# Fitting a minibinder to the open strands of a Kribbella protein

An exposed β-strand poses an awkward chemical problem. Its backbone offers hydrogen bonds, but water can satisfy those too, so a binder must pair with the strand while also fitting the oily and polar side chains around it. Our target, a putative restriction endonuclease domain-containing protein from Kribbella, presents two such strands, flanked by loops and helices.

Target sequence: MEVVHTLQPGAFTLADLDELPDDGMRYELVDGQLLVTPAPLAIHQRVAGHLFVRLLDGCPEDLEVFFAPFDFRPSKQRSLQPDLLVCRAEDVRPKGVEFCPLLLAVEILSPSTRMTDLLLKRGLYEEAGVTSYWLIDPEAETLTALELVDGVYLERAAVKAGETFRADLPFPVEISPSELVQKVNRSAG

Starting minibinder, 65 residues: MKEIFKVQLPEGAKFESVKQINGRLFVFYRRDDGLYAVKIPKPANPLPIIIVDVDGKEVVVELEN

Backbone model:
């Protein structure tokens, strides 16, 4: 006697997400599908940490900066963990930001996540009304900045290695992608 | 009693592997935009048979202890 269960990917829920182990993997929910990302490499963490400091230094009192793991849940069907985010301070809840748009989402590219960030995440953040979306490529030392204009992302900047991005949104800040990848930045102290 | 889990993957997906994570079985598959997983419900018996179906093509995955 055999028992057959038929399963389809589109049935994963937020409740199922809450049952996953804390095993160092990043788990994100996209319309019933579980997206799995391995733990980040050292260069990814270095860029994220340097960027966090730059954003925090410029952050107005009514906004906050967070880094992953921290949930952004624009709907009951989507739970994302951008590498960094900026949101209104009043929108912060103990476990994340829910049902409110972000001012900024940042994804730091890796070989395993490149297409996810360039294609899937771009569409997800656009649909969620996220005002600015930055893509940082640590290998190329570049930053692409997208801004939401009439519901559609348009390129605000394509910053090359050795150049400085002068952002107006989410607030005035200068970002040098080449400086983000540097091993030691103690002279800024 | 033998349990069979048939996992119907989306069109164009590619089966990658079956892995056990924290005592739970997951079927990993790749789409053009990323790596995804399907959680297998806890089987009543150890060593279930997993059949992965993509566009009517089935691959039988037998688990090893």

All structures and binding outcomes here are computational estimates, and none has been measured.

In the starting model, binder strand 1 pairs with target V3, H5 and L7, while strand 4 pairs with target L34 and V36. Each design edits the parent sequence, meaning the best binder so far, and is compared with it. Residues belong to the binder unless labelled as the target's.

## 1. F5W+K6Y

Might F5W+K6Y bind the target more poorly?

Prediction: No, binding should be similar. W5 lies against target H5 and L7 as F5 did. Y6 keeps the backbone pairing and adds contact with target T6, but the larger rings bring no clear benefit. The parent sequence stays.

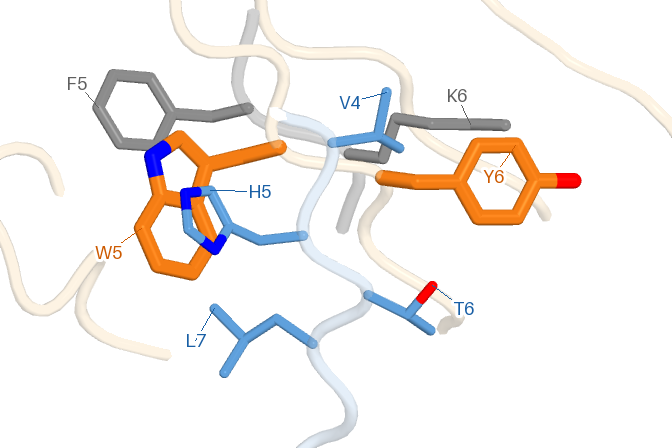
F5W+K6Y beside target V4, H5, T6 and L7, with old side chains gray, new ones orange and target residues blue. The close-ups each come from a single predicted structure, whose polar contacts are dashed; the text goes by what most predictions agree on, which may be fewer bonds.

## 2. F5S+Y29L

Suppose F5S+Y29L is introduced. What happens to binding?

Prediction: It probably weakens, and no reliable complex emerges. The edits remove the F5 ring from target H5 and L7, and the Y29 side chain that touches target P9 and hydrogen-bonds to target Q33. Either loss could matter, and neither edit is kept.

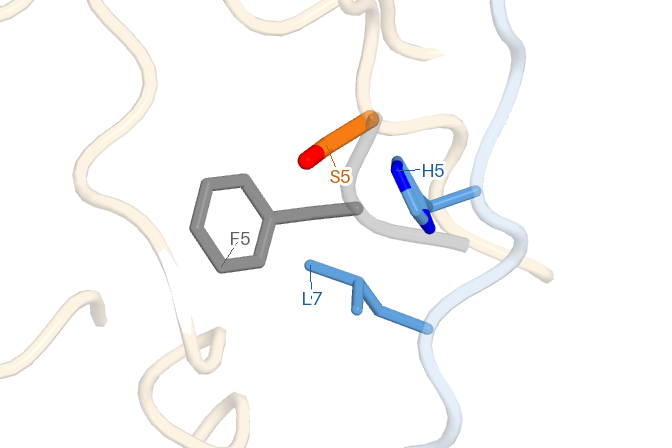
F5S beside target H5 and L7.

## 3. R24K+A37L

Is R24K+A37L enhancing, neutral or detrimental for affinity?

Prediction: Neutral. Either residue at position 24 only grazes target E19. L37 keeps alanine's backbone bond to target L34 and adds contacts with target F12, Y27, L34 and V36. This hydrophobic patch seems to tolerate leucine, but the parent sequence stands.

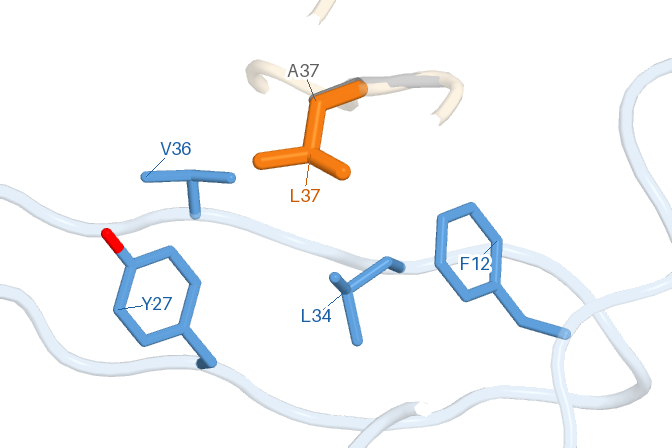
A37L among target F12, Y27, L34 and V36.

## 4. L35Y+A37L

Does L35Y+A37L make a better, worse or equivalent binder?

Prediction: Worse, with no dependable binding arrangement, so the pair is dropped. In the parent sequence, L35 and A37 pair with the backbone of target V36 and L34. Since design 3 tolerates A37L, suspicion falls on the bulky tyrosine or the combination.

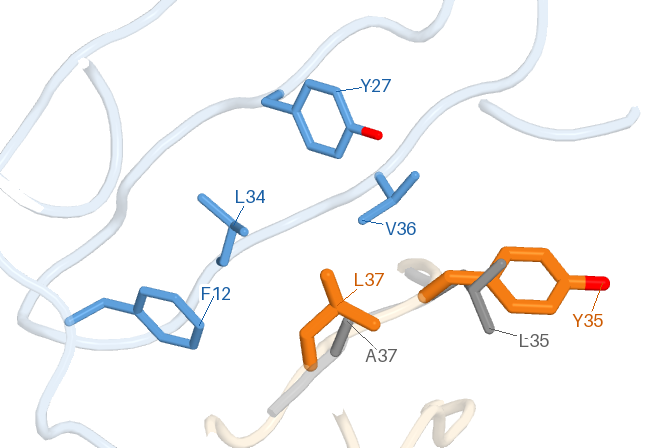
L35Y+A37L near target F12, Y27, L34 and V36.

## 5. K6R+V7L

Does K6R+V7L weaken or strengthen the binder's grip?

Prediction: Neither. R6 preserves the backbone pairing, and leucine at position 7 reaches beyond target L7 to target Q8 and P9. However, binder Q8 loses its hydrogen bonds and packing, perhaps cancelling the gain. The parent sequence is unchanged.

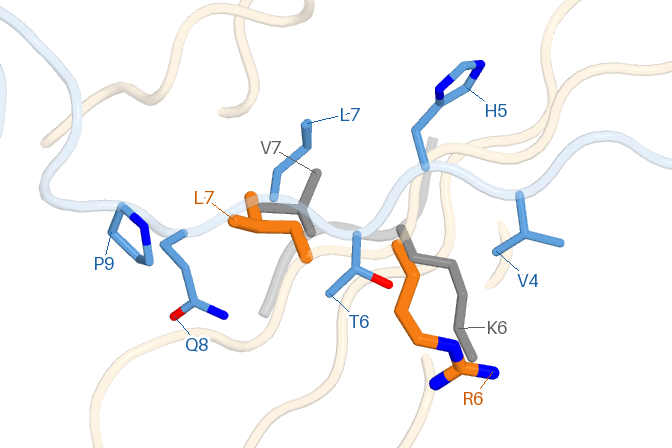
K6R+V7L along target V4 through P9.

## 6. V7Y+Y36F

Should we expect poorer binding from V7Y+Y36F?

Prediction: No, it should bind better. Y7 spans target L7 and P9, where valine reaches only the former. F36, lacking tyrosine's hydroxyl, stays against target L35 and trades polar target Q33 for oily target L120.

Elsewhere, R24 gains a salt bridge to target D16 and K39 a backbone bond to target G10, while E3 and Q8 each lose a hydrogen bond. Better hydrophobic coverage may explain the gain. Both edits enter the parent sequence.

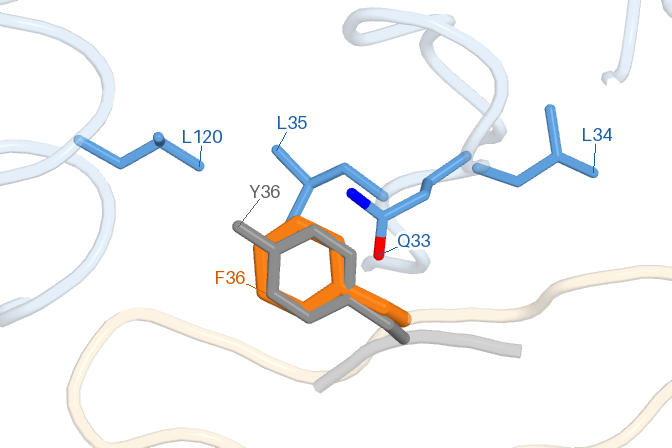
Y36F beside target Q33, L34, L35 and L120.

## 7. F26Y+I40E

What happens to binding if F26Y+I40E is introduced?

Prediction: It probably weakens. Y26 touches target F12 and L20 as F26 does, while position 40 shifts from target P9 to target L7. The recently gained bonds to target D16 and G10 disappear. Placing a hydroxyl and a charge beside nonpolar groups may be costly, and both edits are discarded.

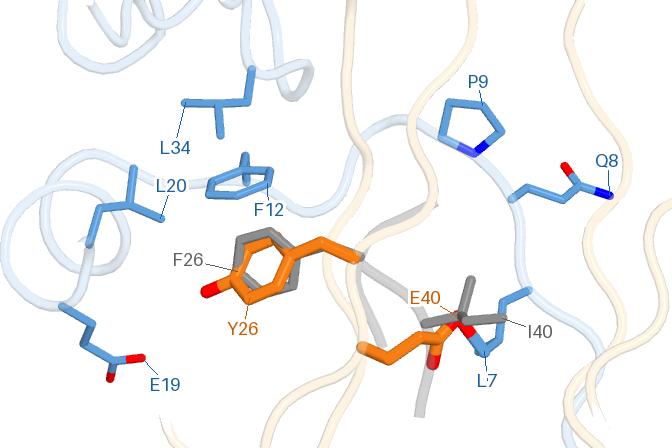
F26Y+I40E near target L7, P9, F12 and L20.

## 8. K6R+K39P

How does K6R+K39P rate for affinity: enhancing, neutral or detrimental?

Prediction: Enhancing. R6 makes the same contacts as lysine. P39 stays against target F12 but gives up the salt bridge to target D16 and the backbone bond to target G10, while Y7 picks up target Q8. The contacts don't readily explain the gain, though proline may stiffen the backbone in a useful shape. Both edits carry forward.

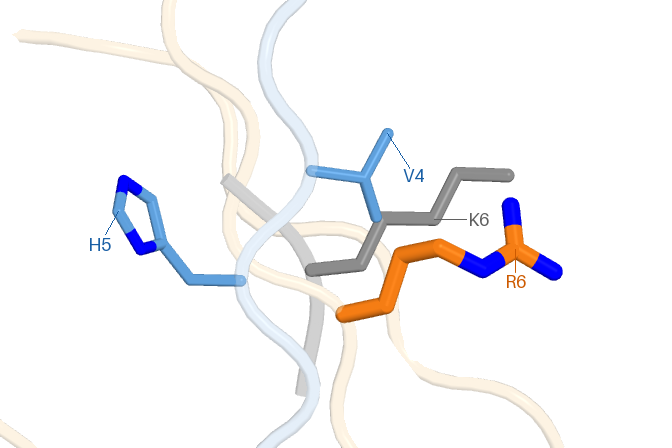
K6R beside target V4 and H5.

## 9. F26V

Is the F26V variant a better, worse or equivalent binder?

Prediction: Better. Valine keeps contact with target F12 but no longer reaches target L34. P39 now touches target A11 and forms a backbone bond with target G10, suggesting that the smaller side chain lets this target loop settle against the binder. F26V joins the parent sequence.

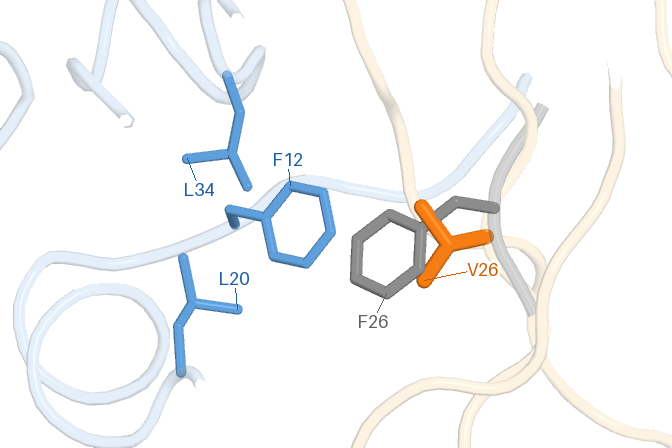
F26V near target F12, L20 and L34.

## 10. R6K+A37Q

Would R6K+A37Q loosen or tighten the grip?

Prediction: Loosen it greatly, leaving no credible bound structure. Both positions normally pair with the target backbone. Lysine serves at position 6 in earlier parent sequences, so the likelier culprit is glutamine, a polar amide facing the hydrophobic patch around target L34. Neither edit is retained.

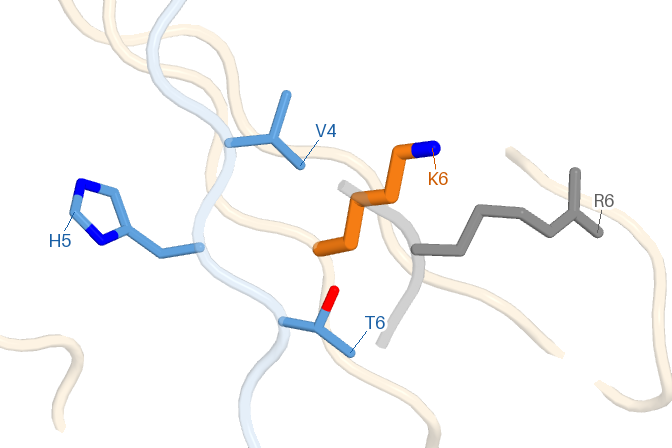
R6K beside target V4, H5 and T6.

## 11. Y29M+V54P

Might Y29M+V54P bind more poorly?

Prediction: No, better binding is expected. M29 gives up tyrosine's hydrogen bond to target Q33, and neither new residue touches the target consistently. P41 regains contact with target L7, but the interface offers little explanation, and an effect on the binder's own fold is possible. Both edits are adopted.

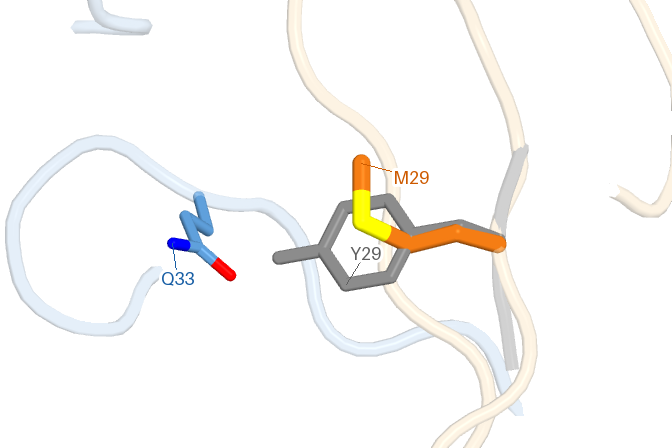
Y29M near target Q33.

## 12. F5Y

Suppose the binder receives F5Y. How does binding respond?

Prediction: Probably with little change. Either ring rests on target H5 and L7, and the hydroxyl finds no hydrogen-bond partner on the target. I4 loses contact with target V4. The parent sequence keeps F5.

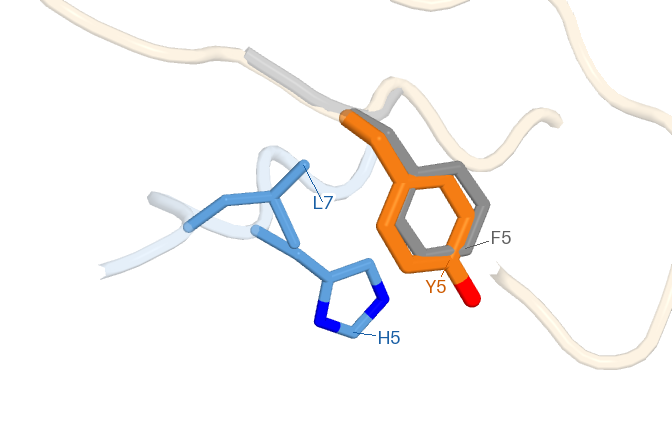
F5Y beside target H5 and L7.

## 13. E3G+F36N

Is the effect of E3G+F36N on affinity enhancing, neutral or detrimental?

Prediction: Strongly detrimental, and the binder cannot be placed with confidence. Glycine removes a side chain lying against target H5 and may loosen the strand. Asparagine replaces the ring covering target Q33, L35 and L120 with a small polar group. Either could be responsible, and both are rejected.

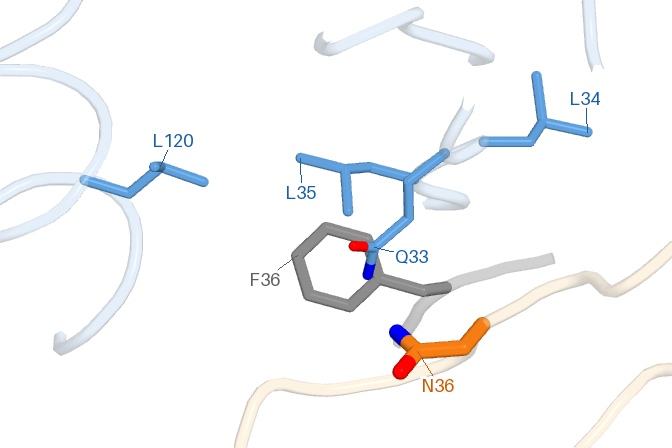
F36N beside target Q33, L34, L35 and L120.

## 14. F36Y

How does F36Y compare as a binder: better, worse or equivalent?

Prediction: Equivalent. Tyrosine keeps contact with target Q33 and L35 but loses target L120. Either aromatic ring appears adequate, and F36 remains.

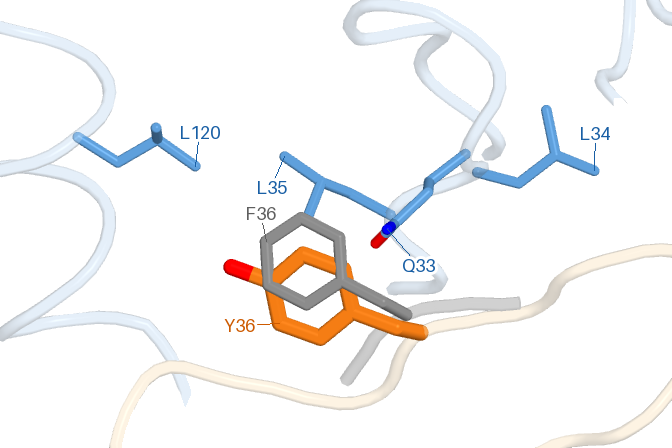
F36Y beside target Q33, L34, L35 and L120.

## 15. Y7V+F36Y

Does Y7V+F36Y weaken or strengthen the hold on the target?

Prediction: It weakens it. Y36 retains phenylalanine's partners here, but V7 touches only target P9, and both it and I49 lose target L7. Because F36Y alone is neutral, the loss points to Y7V, suggesting that Y7 also drives the gain in design 6. The parent sequence stays.

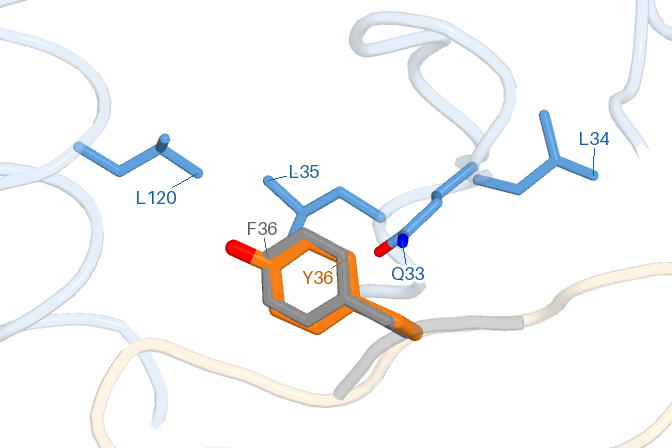
F36Y with target Q33, L34, L35 and L120.

## 16. I4Y+A37E

Could I4Y+A37E be expected to bind more poorly?

Prediction: Yes, poorer binding is expected. Y4 keeps isoleucine's contacts and adds a hydrogen bond to target E2. E37 brings a carboxylate against target F12 and V36, where shedding water is probably costly. F28 loses target V36, and I21 and N22 lose target P21 and E19, respectively. The pair is set aside.

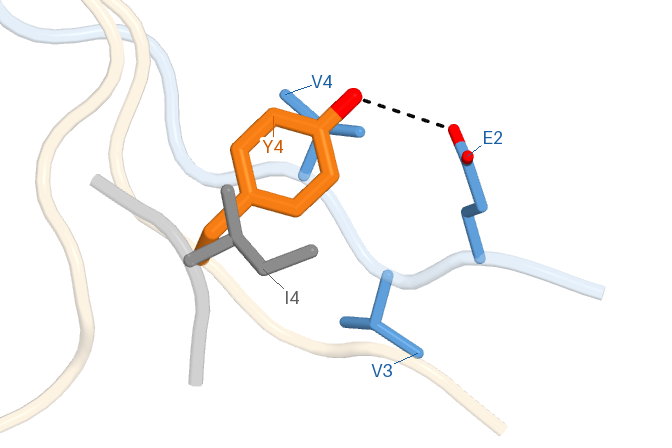
I4Y beside target E2, V3 and V4.

## 17. K2N+A37N

What becomes of binding with K2N+A37N?

Prediction: It probably weakens sharply. The backbone bonds at both positions survive, but N2 loses lysine's contact with target E2, and N37 sets a polar amide against target L34. These modest changes don't fully explain so large a drop. Neither edit is kept.

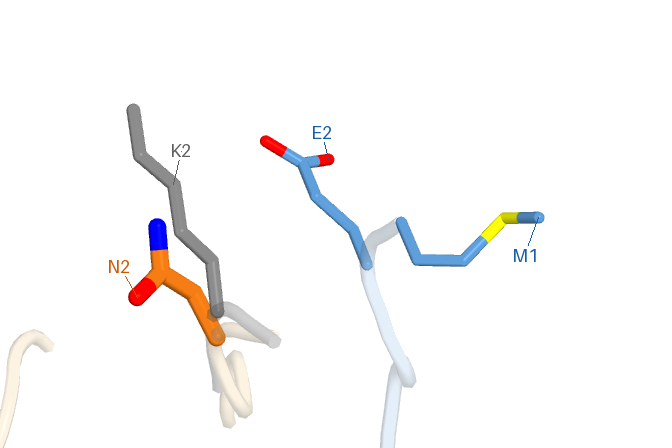
K2N beside target M1 and E2.

## What this target wants from a binder

Design 11 is the best overall. It carries V7Y+Y36F, K6R+K39P, F26V and Y29M+V54P, has a confidently modelled interface, and is predicted to bind far better than the start.

Final sequence: MKEIFRYQLPEGAKFESVKQINGRLVVFMRRDDGLFAVPIPKPANPLPIIIVDPDGKEVVVELEN

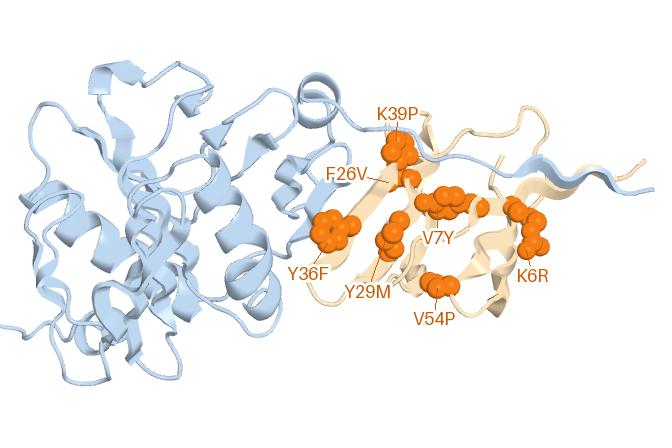
The final complex, with the target pale blue, the binder pale orange and side chains that differ from the start as orange spheres.

The predictions favor a binder that pairs with both target strands. Positions 2, 4 and 6 bond to the backbone of target M1, V3, H5 and L7, while positions 35 and 37 bond to target V36 and L34.

Around that frame, they favor aromatic rings: at position 5 against target H5 and L7, tyrosine at 7 across target L7 and P9, and phenylalanine or tyrosine at 36 over target L35. Beside target F12, compact valine at 26 beats phenylalanine. R6, M29, P39 and P54 belong to favored pairs, although their individual contributions are unresolved.

Position 37 appears to need a nonpolar side chain. Alanine suffices and leucine can be tolerated, whereas glutamine, glutamate and asparagine each appear in a design predicted to bind worse, always alongside another edit. With the same caveat, the predictions discourage small polar residues at 5 and 36, tyrosine at 35 and glutamate at 40.